# Reading the interface of a minibinder for a lipoyl-binding domain

The target is a lipoyl-binding domain-containing protein from Thermodesulfobacteriota.

Target sequence: MITLIQVPRHAAGLMNRVPKKIRRIILIEWLKKDGEPVDDGEPVVVLNTVKASIEMVSEASGHTFHLLKVGDRVVVGDILGVVADNRAEFLEYKKHNLNNLV

Starting minibinder sequence: ERIARAIVRFMYDINARTPSDRSPRRYDDGEEIYRRTFRDGDIRYTLRLLRDRDRDRDRRWTLIIDEGYVSRPRPRQRWIFQGVSDRNARRLRQ

The predicted pose of the binder on its target:
Amino acid sequence: MITLIQVPRHAAGLMNRVPKKIRRIILIEWLKKDGEPVDDGEPVVVLNTVKASIEMVSEASGHTFHLLKVGDRVVVGDILGVVADNRAEFLEYKKHNLNNLV
Amino acid sequence: ERIARAIVRFMYDINARTPSDRSPRRYDDGEEIYRRTFRDGDIRYTLRLLRDRDRDRDRRWTLIIDEGYVSRPRPRQRWIFQGVSDRNARRLRQ
């Protein structure tokens, strides 16, 4: 199963506005290597905004695969990577979504 | 609903700065002096305020906000504000 690692919405479900300062979001660090196993609840990636660091956790168990790299600027909704059962499943995801082919 | 909006508004007003080129380090090794859990519908917010140990000018604070589903034991994401001023720290405790 593919689980997305996606730039989070500010204040889940209650805020319809994204402050201008938070729109400058940078992928600062992957805490899991490309292909590395991950458990549900483990931190996987860190994003920096102007004011805060955001440490995101995996919502599934599997293997972490990267779509974006350290240093990339991102916006709300961008898919940073996925948690997948294996590399074959990840490659199938990439094939169908095309915009993430290297 | 009202609690989540207040938390977000406070986050927006904090005078904190994150270096653009590095992950936070040693952000949780200070003395925790405030911890409060709030619930807004299905979302749980846990706020932790820690006194920074290595400051010699002005006292500075680290604010950690964990956001997660009430139904799950672990948060979805952790927001880390470093260099929080005494003024902002006092507001949080009010």

All structures and binding effects described here are computed predictions, not measurements.

## The loop, helix and strand that meet the target

The first variant changes binder Ser23 to Arg and Arg78 to Asn. Ser23, in a loop, hydrogen bonds to target Glu29, while Arg78, in strand 4, pairs backbone to backbone with target Glu55. The predicted affinity trails that of the starting design, which remains our baseline. Arg23 forms salt bridges with target Glu29 and Glu55, and Asn78 keeps the backbone pairing. Attractive new contacts therefore need not add up to a gain, though either mutation could be responsible.

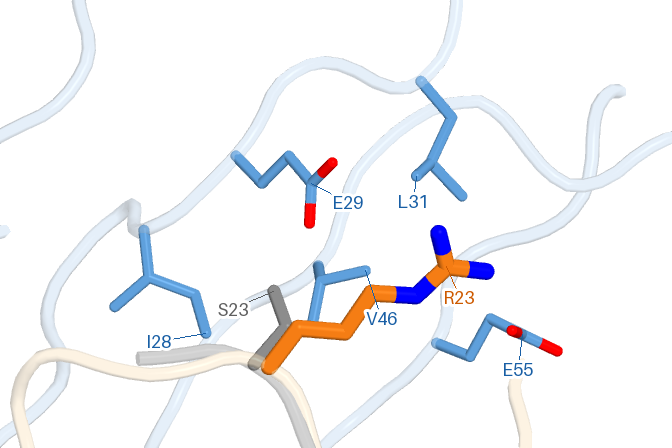
Ser23 to Arg beside target Glu29, Leu31, Val46 and Glu55, with the old side chain gray, the new one orange and target residues blue. The close-ups each come from a single predicted structure, whose polar contacts are dashed; the text counts only contacts that most of the models share.

Next comes Val8 to Phe in helix 1, where the valine has no consistent contact with the target. The prediction is no gain, no loss, so valine stays. The ring reaches target His10, but that contact apparently adds little.

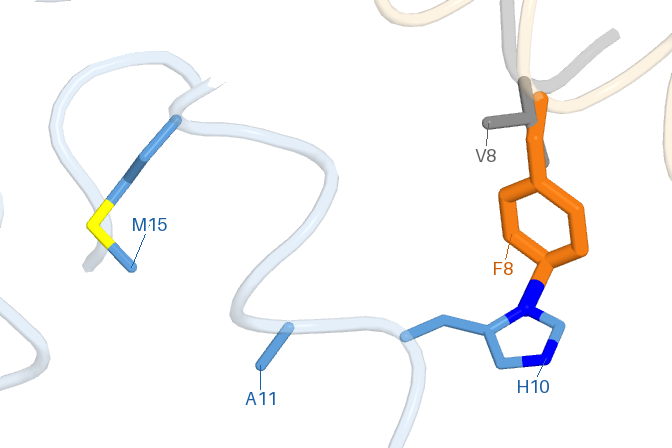
Val8 to Phe near target His10, Ala11 and Met15.

Now take Arg5 to Asp with Arg76 to Ala. Arg5, in helix 1, has no regular target partner. Arg76, in strand 4, pairs with the backbone of target Val57 and forms a salt bridge with target Glu59. This variant is predicted to bind more tightly and becomes the baseline. Ala76 gives up the salt bridge but keeps the pairing, while Asp5 gains a salt bridge to target Arg17. Reversing the charge may help the helix settle near that arginine, but neither mutation is tested alone.

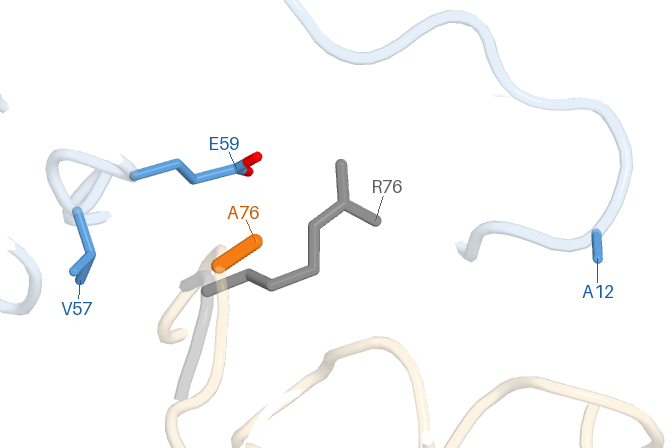
Arg76 to Ala near target Ala12, Val57 and Glu59.

Ser23 to Asp is paired with Phe81 to Trp. The serine contacts target Glu29 and Val46, and Phe81, in strand 4, rests against target Lys51 and Ala52. If these mutations go ahead, the baseline is expected to be the better binder by far. Trp81 keeps the same neighbors, but Asp23 loses the serine's contacts, and the backbones of binder Met11 and Tyr12 let go of target Lys51. Repulsion from target Glu29 and crowding by the larger ring are both plausible causes.

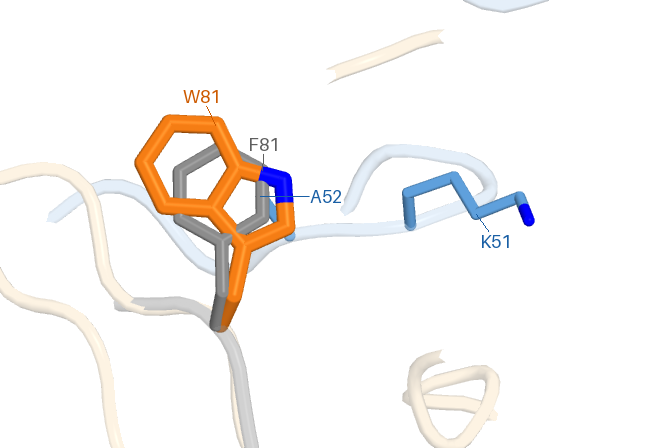
Phe81 to Trp beside target Lys51 and Ala52.

Consider Ala4 to Leu with Ile80 to Thr. Ala4, in helix 1, touches target Arg17. Ile80, in strand 4, pairs with the backbone of target Ser53 and leans on target Glu55. The variant is predicted to bind about as well, and the baseline stands. Leu4 still touches the arginine, and Thr80 keeps only the backbone pairing. The salt bridge from binder Asp5 disappears as binder Asp40 forms one with target Arg17, suggesting that this arginine can be satisfied in different ways.

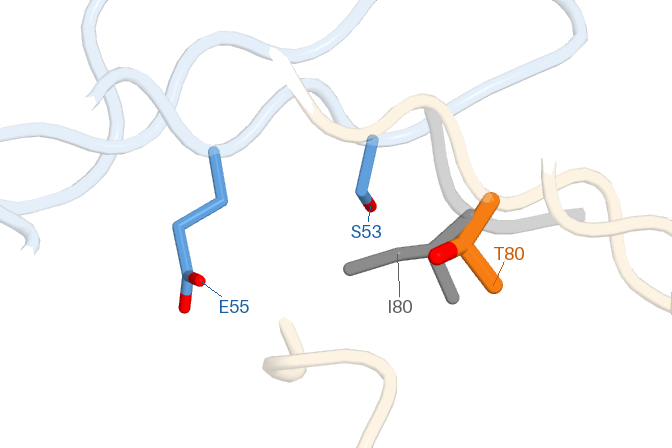
Ile80 to Thr beside target Ser53 and Glu55.

Ala76 to Gly removes the side chain from a residue paired with the backbone of target Val57. The computed affinity roughly equals the baseline's, so alanine stays. Glycine preserves the hydrogen bonding, which suggests that this position works mainly through its backbone.

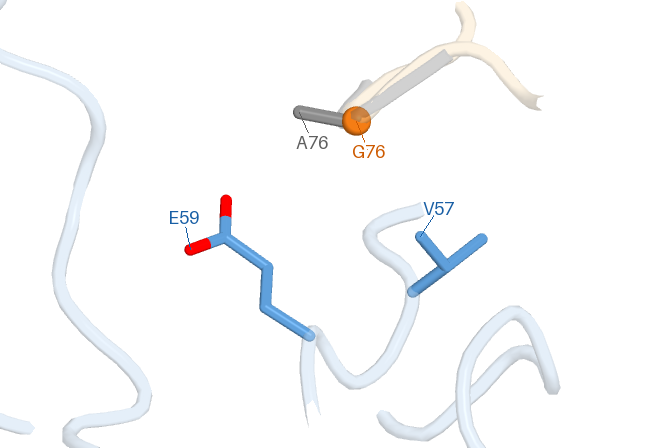
Ala76 to Gly beside target Val57 and Glu59.

Ser20 to Glu alters a loop residue that only grazes target Asn48. The prediction shows neither gain nor loss, and the mutation is set aside. Glutamate is just as loosely engaged, so its charge probably faces mostly water.

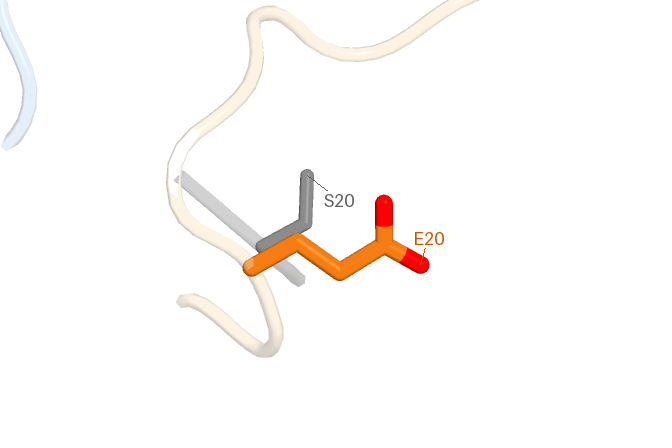
Ser20 to Glu, with no target residue near enough to draw.

## Strand 4 and its neighbors

Arg74 to Thr comes with Arg78 to His. Arg74, in the loop before strand 4, lies against target Gly41, and Arg78 pairs with the backbone of target Glu55. This variant is modelled to bind about as tightly as the baseline and is not adopted. Both contacts survive, and His78 adds packing against the glutamate, while binder Thr18 loses contacts with target Asn48 and Val50. Neither arginine appears essential.

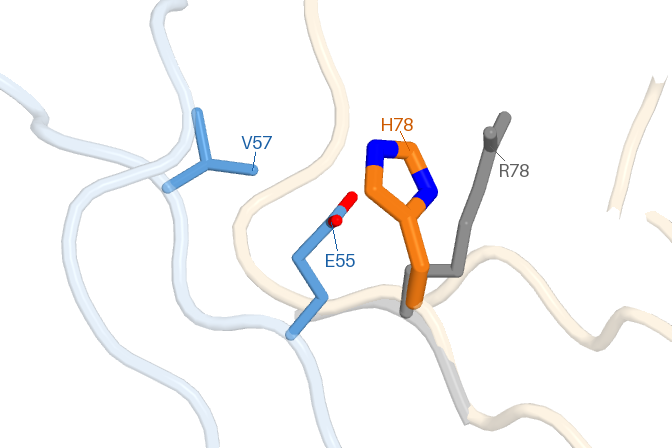
Arg78 to His beside target Glu55 and Val57.

The next variant combines Ser20 to Gln with Trp79 to Leu. Ser20 brushes target Asn48, whereas Trp79, in strand 4, nestles against the hydrophobic target residues Leu14, Met15 and Ile54. With these mutations made, the baseline is predicted to remain the better binder. Gln20 reaches target Arg24, but of the tryptophan's partners Leu79 retains only target Ile54. Leucine is probably too small to cover this patch, although the paired change leaves that uncertain.

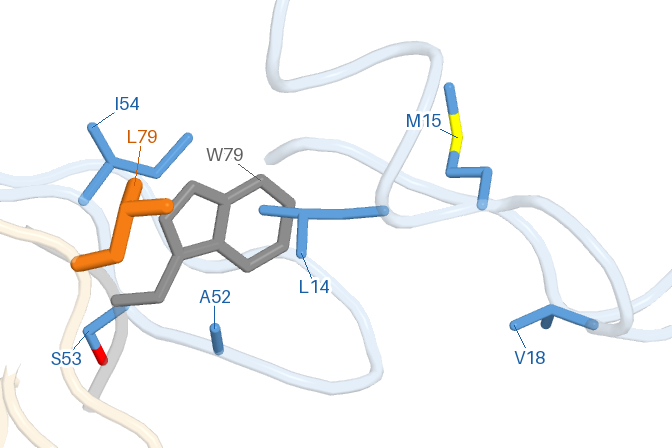
Trp79 to Leu near target Leu14, Met15, Val18 and Ile54.

Ile80 to Ala shortens the residue that pairs with target Ser53 and leans on target Glu55. The variant is predicted to bind worse. The backbone pairing persists, but the side-chain packing goes, and binder Ser23 loses target Glu29 and Val46. Threonine also gave up that packing, with no net cost in its variant. One reading is that a beta-branched side chain, whether isoleucine or threonine, steadies the strand and nearby loop better than alanine can.

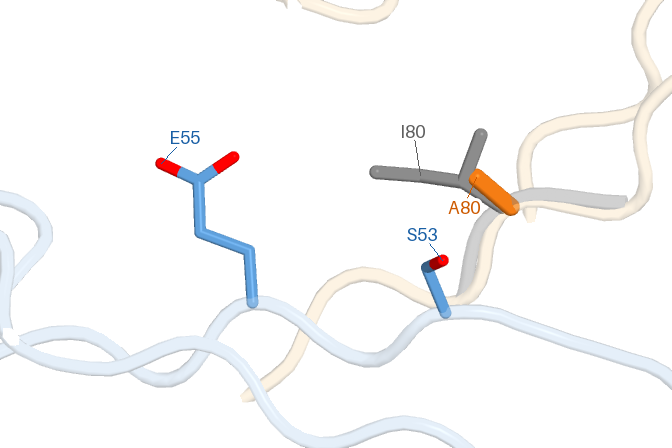
Ile80 to Ala beside target Ser53 and Glu55.

## Strand 3 and the loops

Glu67 to Arg reverses a charge in strand 3. The glutamate lies against target Gly13 and Leu14 and hydrogen bonds to the latter's backbone. The predicted affinity is level with the baseline's, so glutamate stays. Arg67 gives up those contacts and merely skims target His10, implying that they contribute little overall.

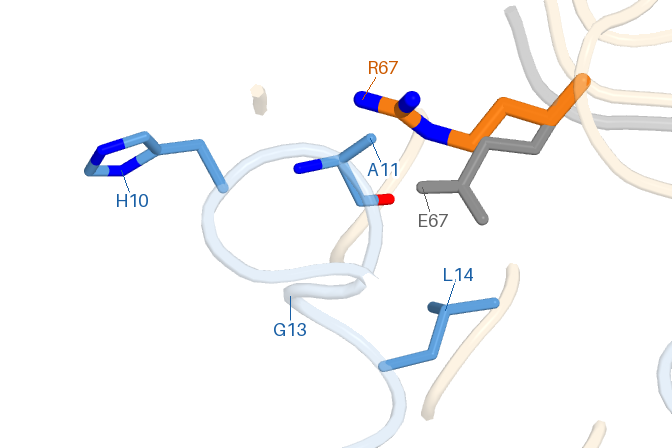
Glu67 to Arg near target His10, Ala11, Gly13 and Leu14.

Tyr27 to Asn changes a loop residue that both rests on target Glu55 and hydrogen bonds to it. This one is dropped, as it is computed to bind worse. Asn27 scarcely reaches the glutamate, and binder Thr18 and Arg74 also lose contacts. Asparagine can donate a hydrogen bond, but it probably lacks the length and broad surface that tyrosine offers here.

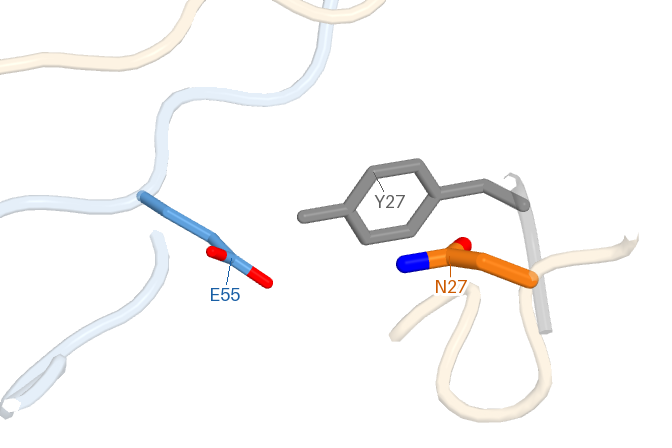
Tyr27 to Asn beside target Glu55.

Arg74 to Lys keeps the positive charge on the loop residue lying against target Gly41. The variant is predicted to bind more tightly and becomes the baseline, carrying Asp5 and Ala76 with it. Lys74 touches the same glycine. Elsewhere, binder Pro19 settles against target Asn48, Lys51 and Ala52, while binder Thr18 gives up some contacts. The gain belongs to this single mutation, but the local contacts do not explain it.

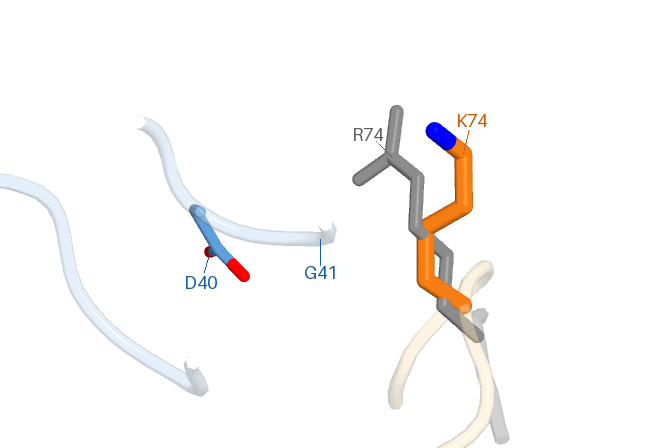
Arg74 to Lys beside target Asp40 and Gly41.

Now Ala4 to Asn joins Ser23 to Tyr. In this baseline Ala4 has no persistent target contact, while Ser23 hydrogen bonds to target Glu29 and touches target Val46. If both mutations are made, predicted binding falls far below the baseline's. Asn4 hardly meets target Arg17. Tyr23 spreads over target Glu29, Val46 and Glu55 and moves its hydrogen bond to the last of these, while binder Pro19 loses its packing. The bulky ring may displace the loop, though a cost from Asn4, a poor helix former, is also possible.

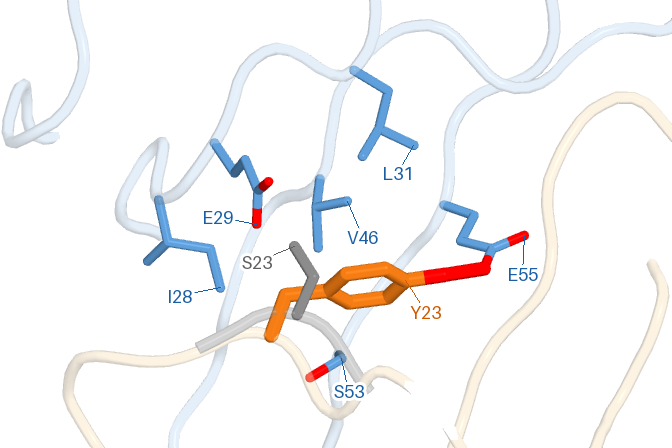
Ser23 to Tyr near target Glu29, Val46, Ser53 and Glu55.

## Around target Lys51 and His10

Ala16 to Thr is combined with Val84 to Pro. Ala16, in a loop, is at the edge of contact with target Lys51, and Val84, in strand 4, has no regular target partner. The variant is predicted to bind far worse. Thr16 gains packing and a hydrogen bond with the lysine, and Pro84 remains unengaged. Proline lacks an amide hydrogen and restricts the backbone, so it may distort the strand, but the two effects cannot be separated.

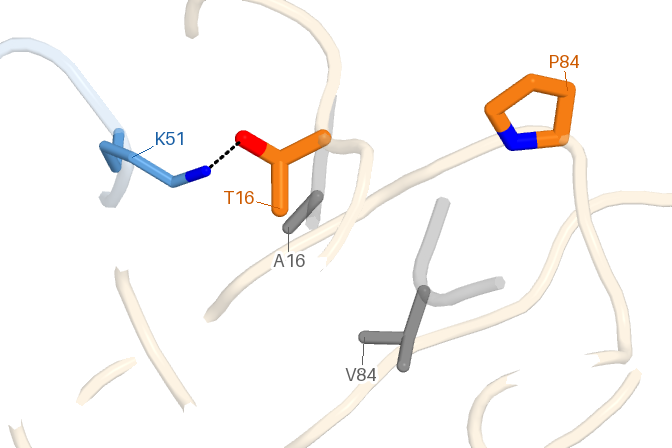
Ala16 to Thr and Val84 to Pro, shown with target Lys51.

Trp79 to Tyr exchanges one aromatic ring for another at a position now touching target His10, Ala11, Leu14 and Ile54. The computed affinity falls short of the baseline's. Tyr79 loses target Ala11 while keeping the others, and binder Pro19 again loses its packing. Together with the leucine variant, this suggests that the patch favors the full breadth of tryptophan's indole ring.

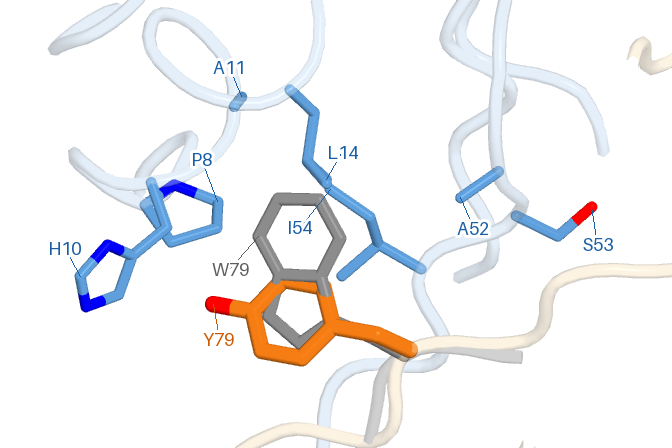
Trp79 to Tyr among target His10, Ala11, Leu14 and Ile54.

Take Tyr12 to Ala, in helix 1, with Ile14 to Leu, in the following loop. Both original residues hydrogen bond to target Lys51 through their backbones, and Tyr12 also touches target Asn16. No gain and no loss is predicted, so the baseline holds. The asparagine contact goes, but both hydrogen bonds remain, presumably because they do not depend on these particular side chains.

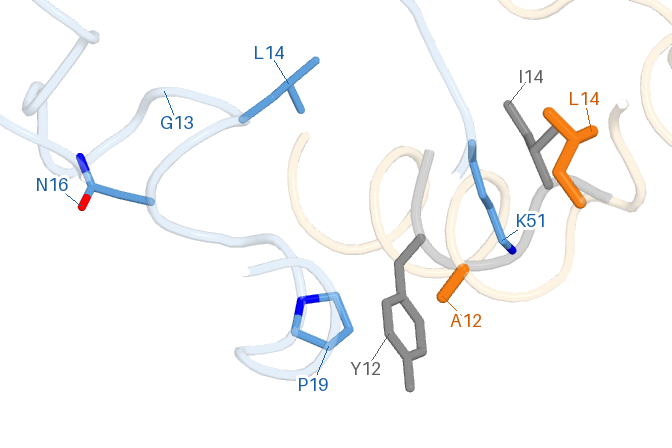
Tyr12 to Ala and Ile14 to Leu near target Asn16, Pro19 and Lys51.

Arg78 to Lys accompanies Phe81 to Asp. Arg78 pairs with the backbone of target Glu55, and Phe81 covers target Lys51 and Ala52. This variant is predicted to bind far less tightly than the baseline. No reliable bound arrangement emerges, so its contacts are unknown. Asp81 is the likelier cause: lysine is a conservative replacement at a backbone contact, whereas aspartate puts a small, charged group where a hydrophobic ring was packed.

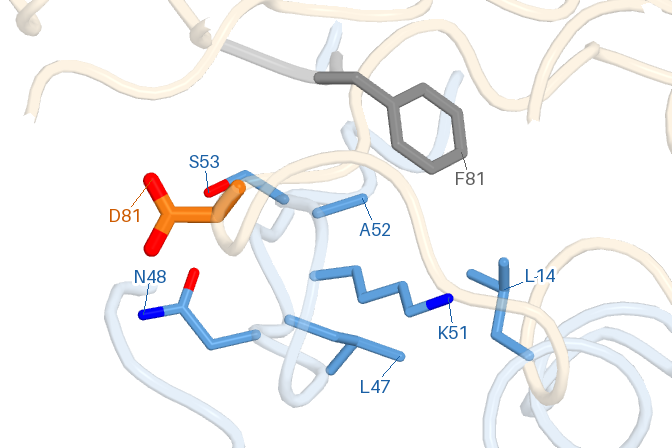
Phe81 to Asp, laid onto the baseline's pose, near target Asn48, Lys51 and Ala52.

Val8 to Phe is tried on the current baseline, where the valine already touches target His10. If it goes ahead, the baseline is expected to be the better binder. Phe8 touches the same histidine, while binder Pro19 loses its packing and binder Thr18 gains contacts. The ring may now add bulk without adding a partner. The same mutation was neutral earlier, so its effect depends on the surrounding design.

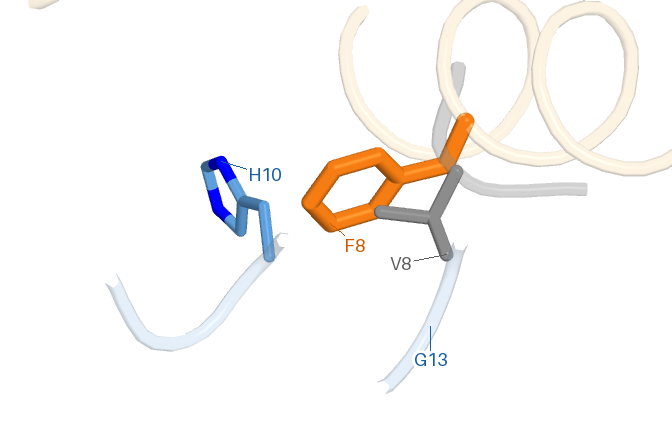
Val8 to Phe beside target His10 and Gly13.

## The interface as a whole

The best design carries Arg5 to Asp, Arg74 to Lys and Arg76 to Ala. It is predicted to bind far better than the starting design, and its interface is modelled with confidence.

Final sequence: ERIADAIVRFMYDINARTPSDRSPRRYDDGEEIYRRTFRDGDIRYTLRLLRDRDRDRDRRWTLIIDEGYVSRPKPAQRWIFQGVSDRNARRLRQ

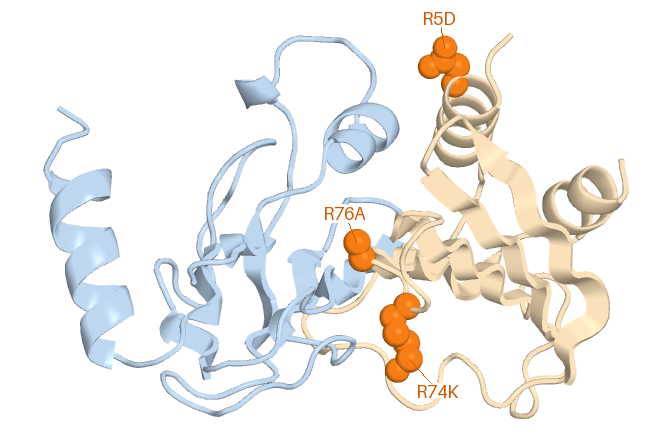
The final complex, with the target pale blue, the binder pale orange and side chains that differ from the start as orange spheres.

The predictions favor a binder built around strand pairing, with binder positions 76, 78 and 80 bonded to the backbones of target Val57, Glu55 and Ser53. A small residue suffices at 76, while 80 seems to prefer a beta-branched one. On the same strand, tryptophan at 79 best covers the patch around target Leu14 and Ile54. Phenylalanine at 81 appears to suit target Lys51 and Ala52, though it is never changed alone.

In the binder's loops, the predictions favor tyrosine at 27 to reach target Glu55, and lysine over arginine at 74. A small, neutral serine at 23 appears to suit target Glu29, again on the evidence of paired mutations. Binder positions 12, 14, 20 and 67 look more permissive. Asp5 belongs to a favorable pair, but its salt bridge is absent from the final model.

The changes to avoid, by these predictions, are smaller side chains at binder positions 27 and 79, alanine at 80 and phenylalanine at 8 in the final design, and probably also bulk or charge at 23, tryptophan or aspartate at 81, and proline within the pairing strand.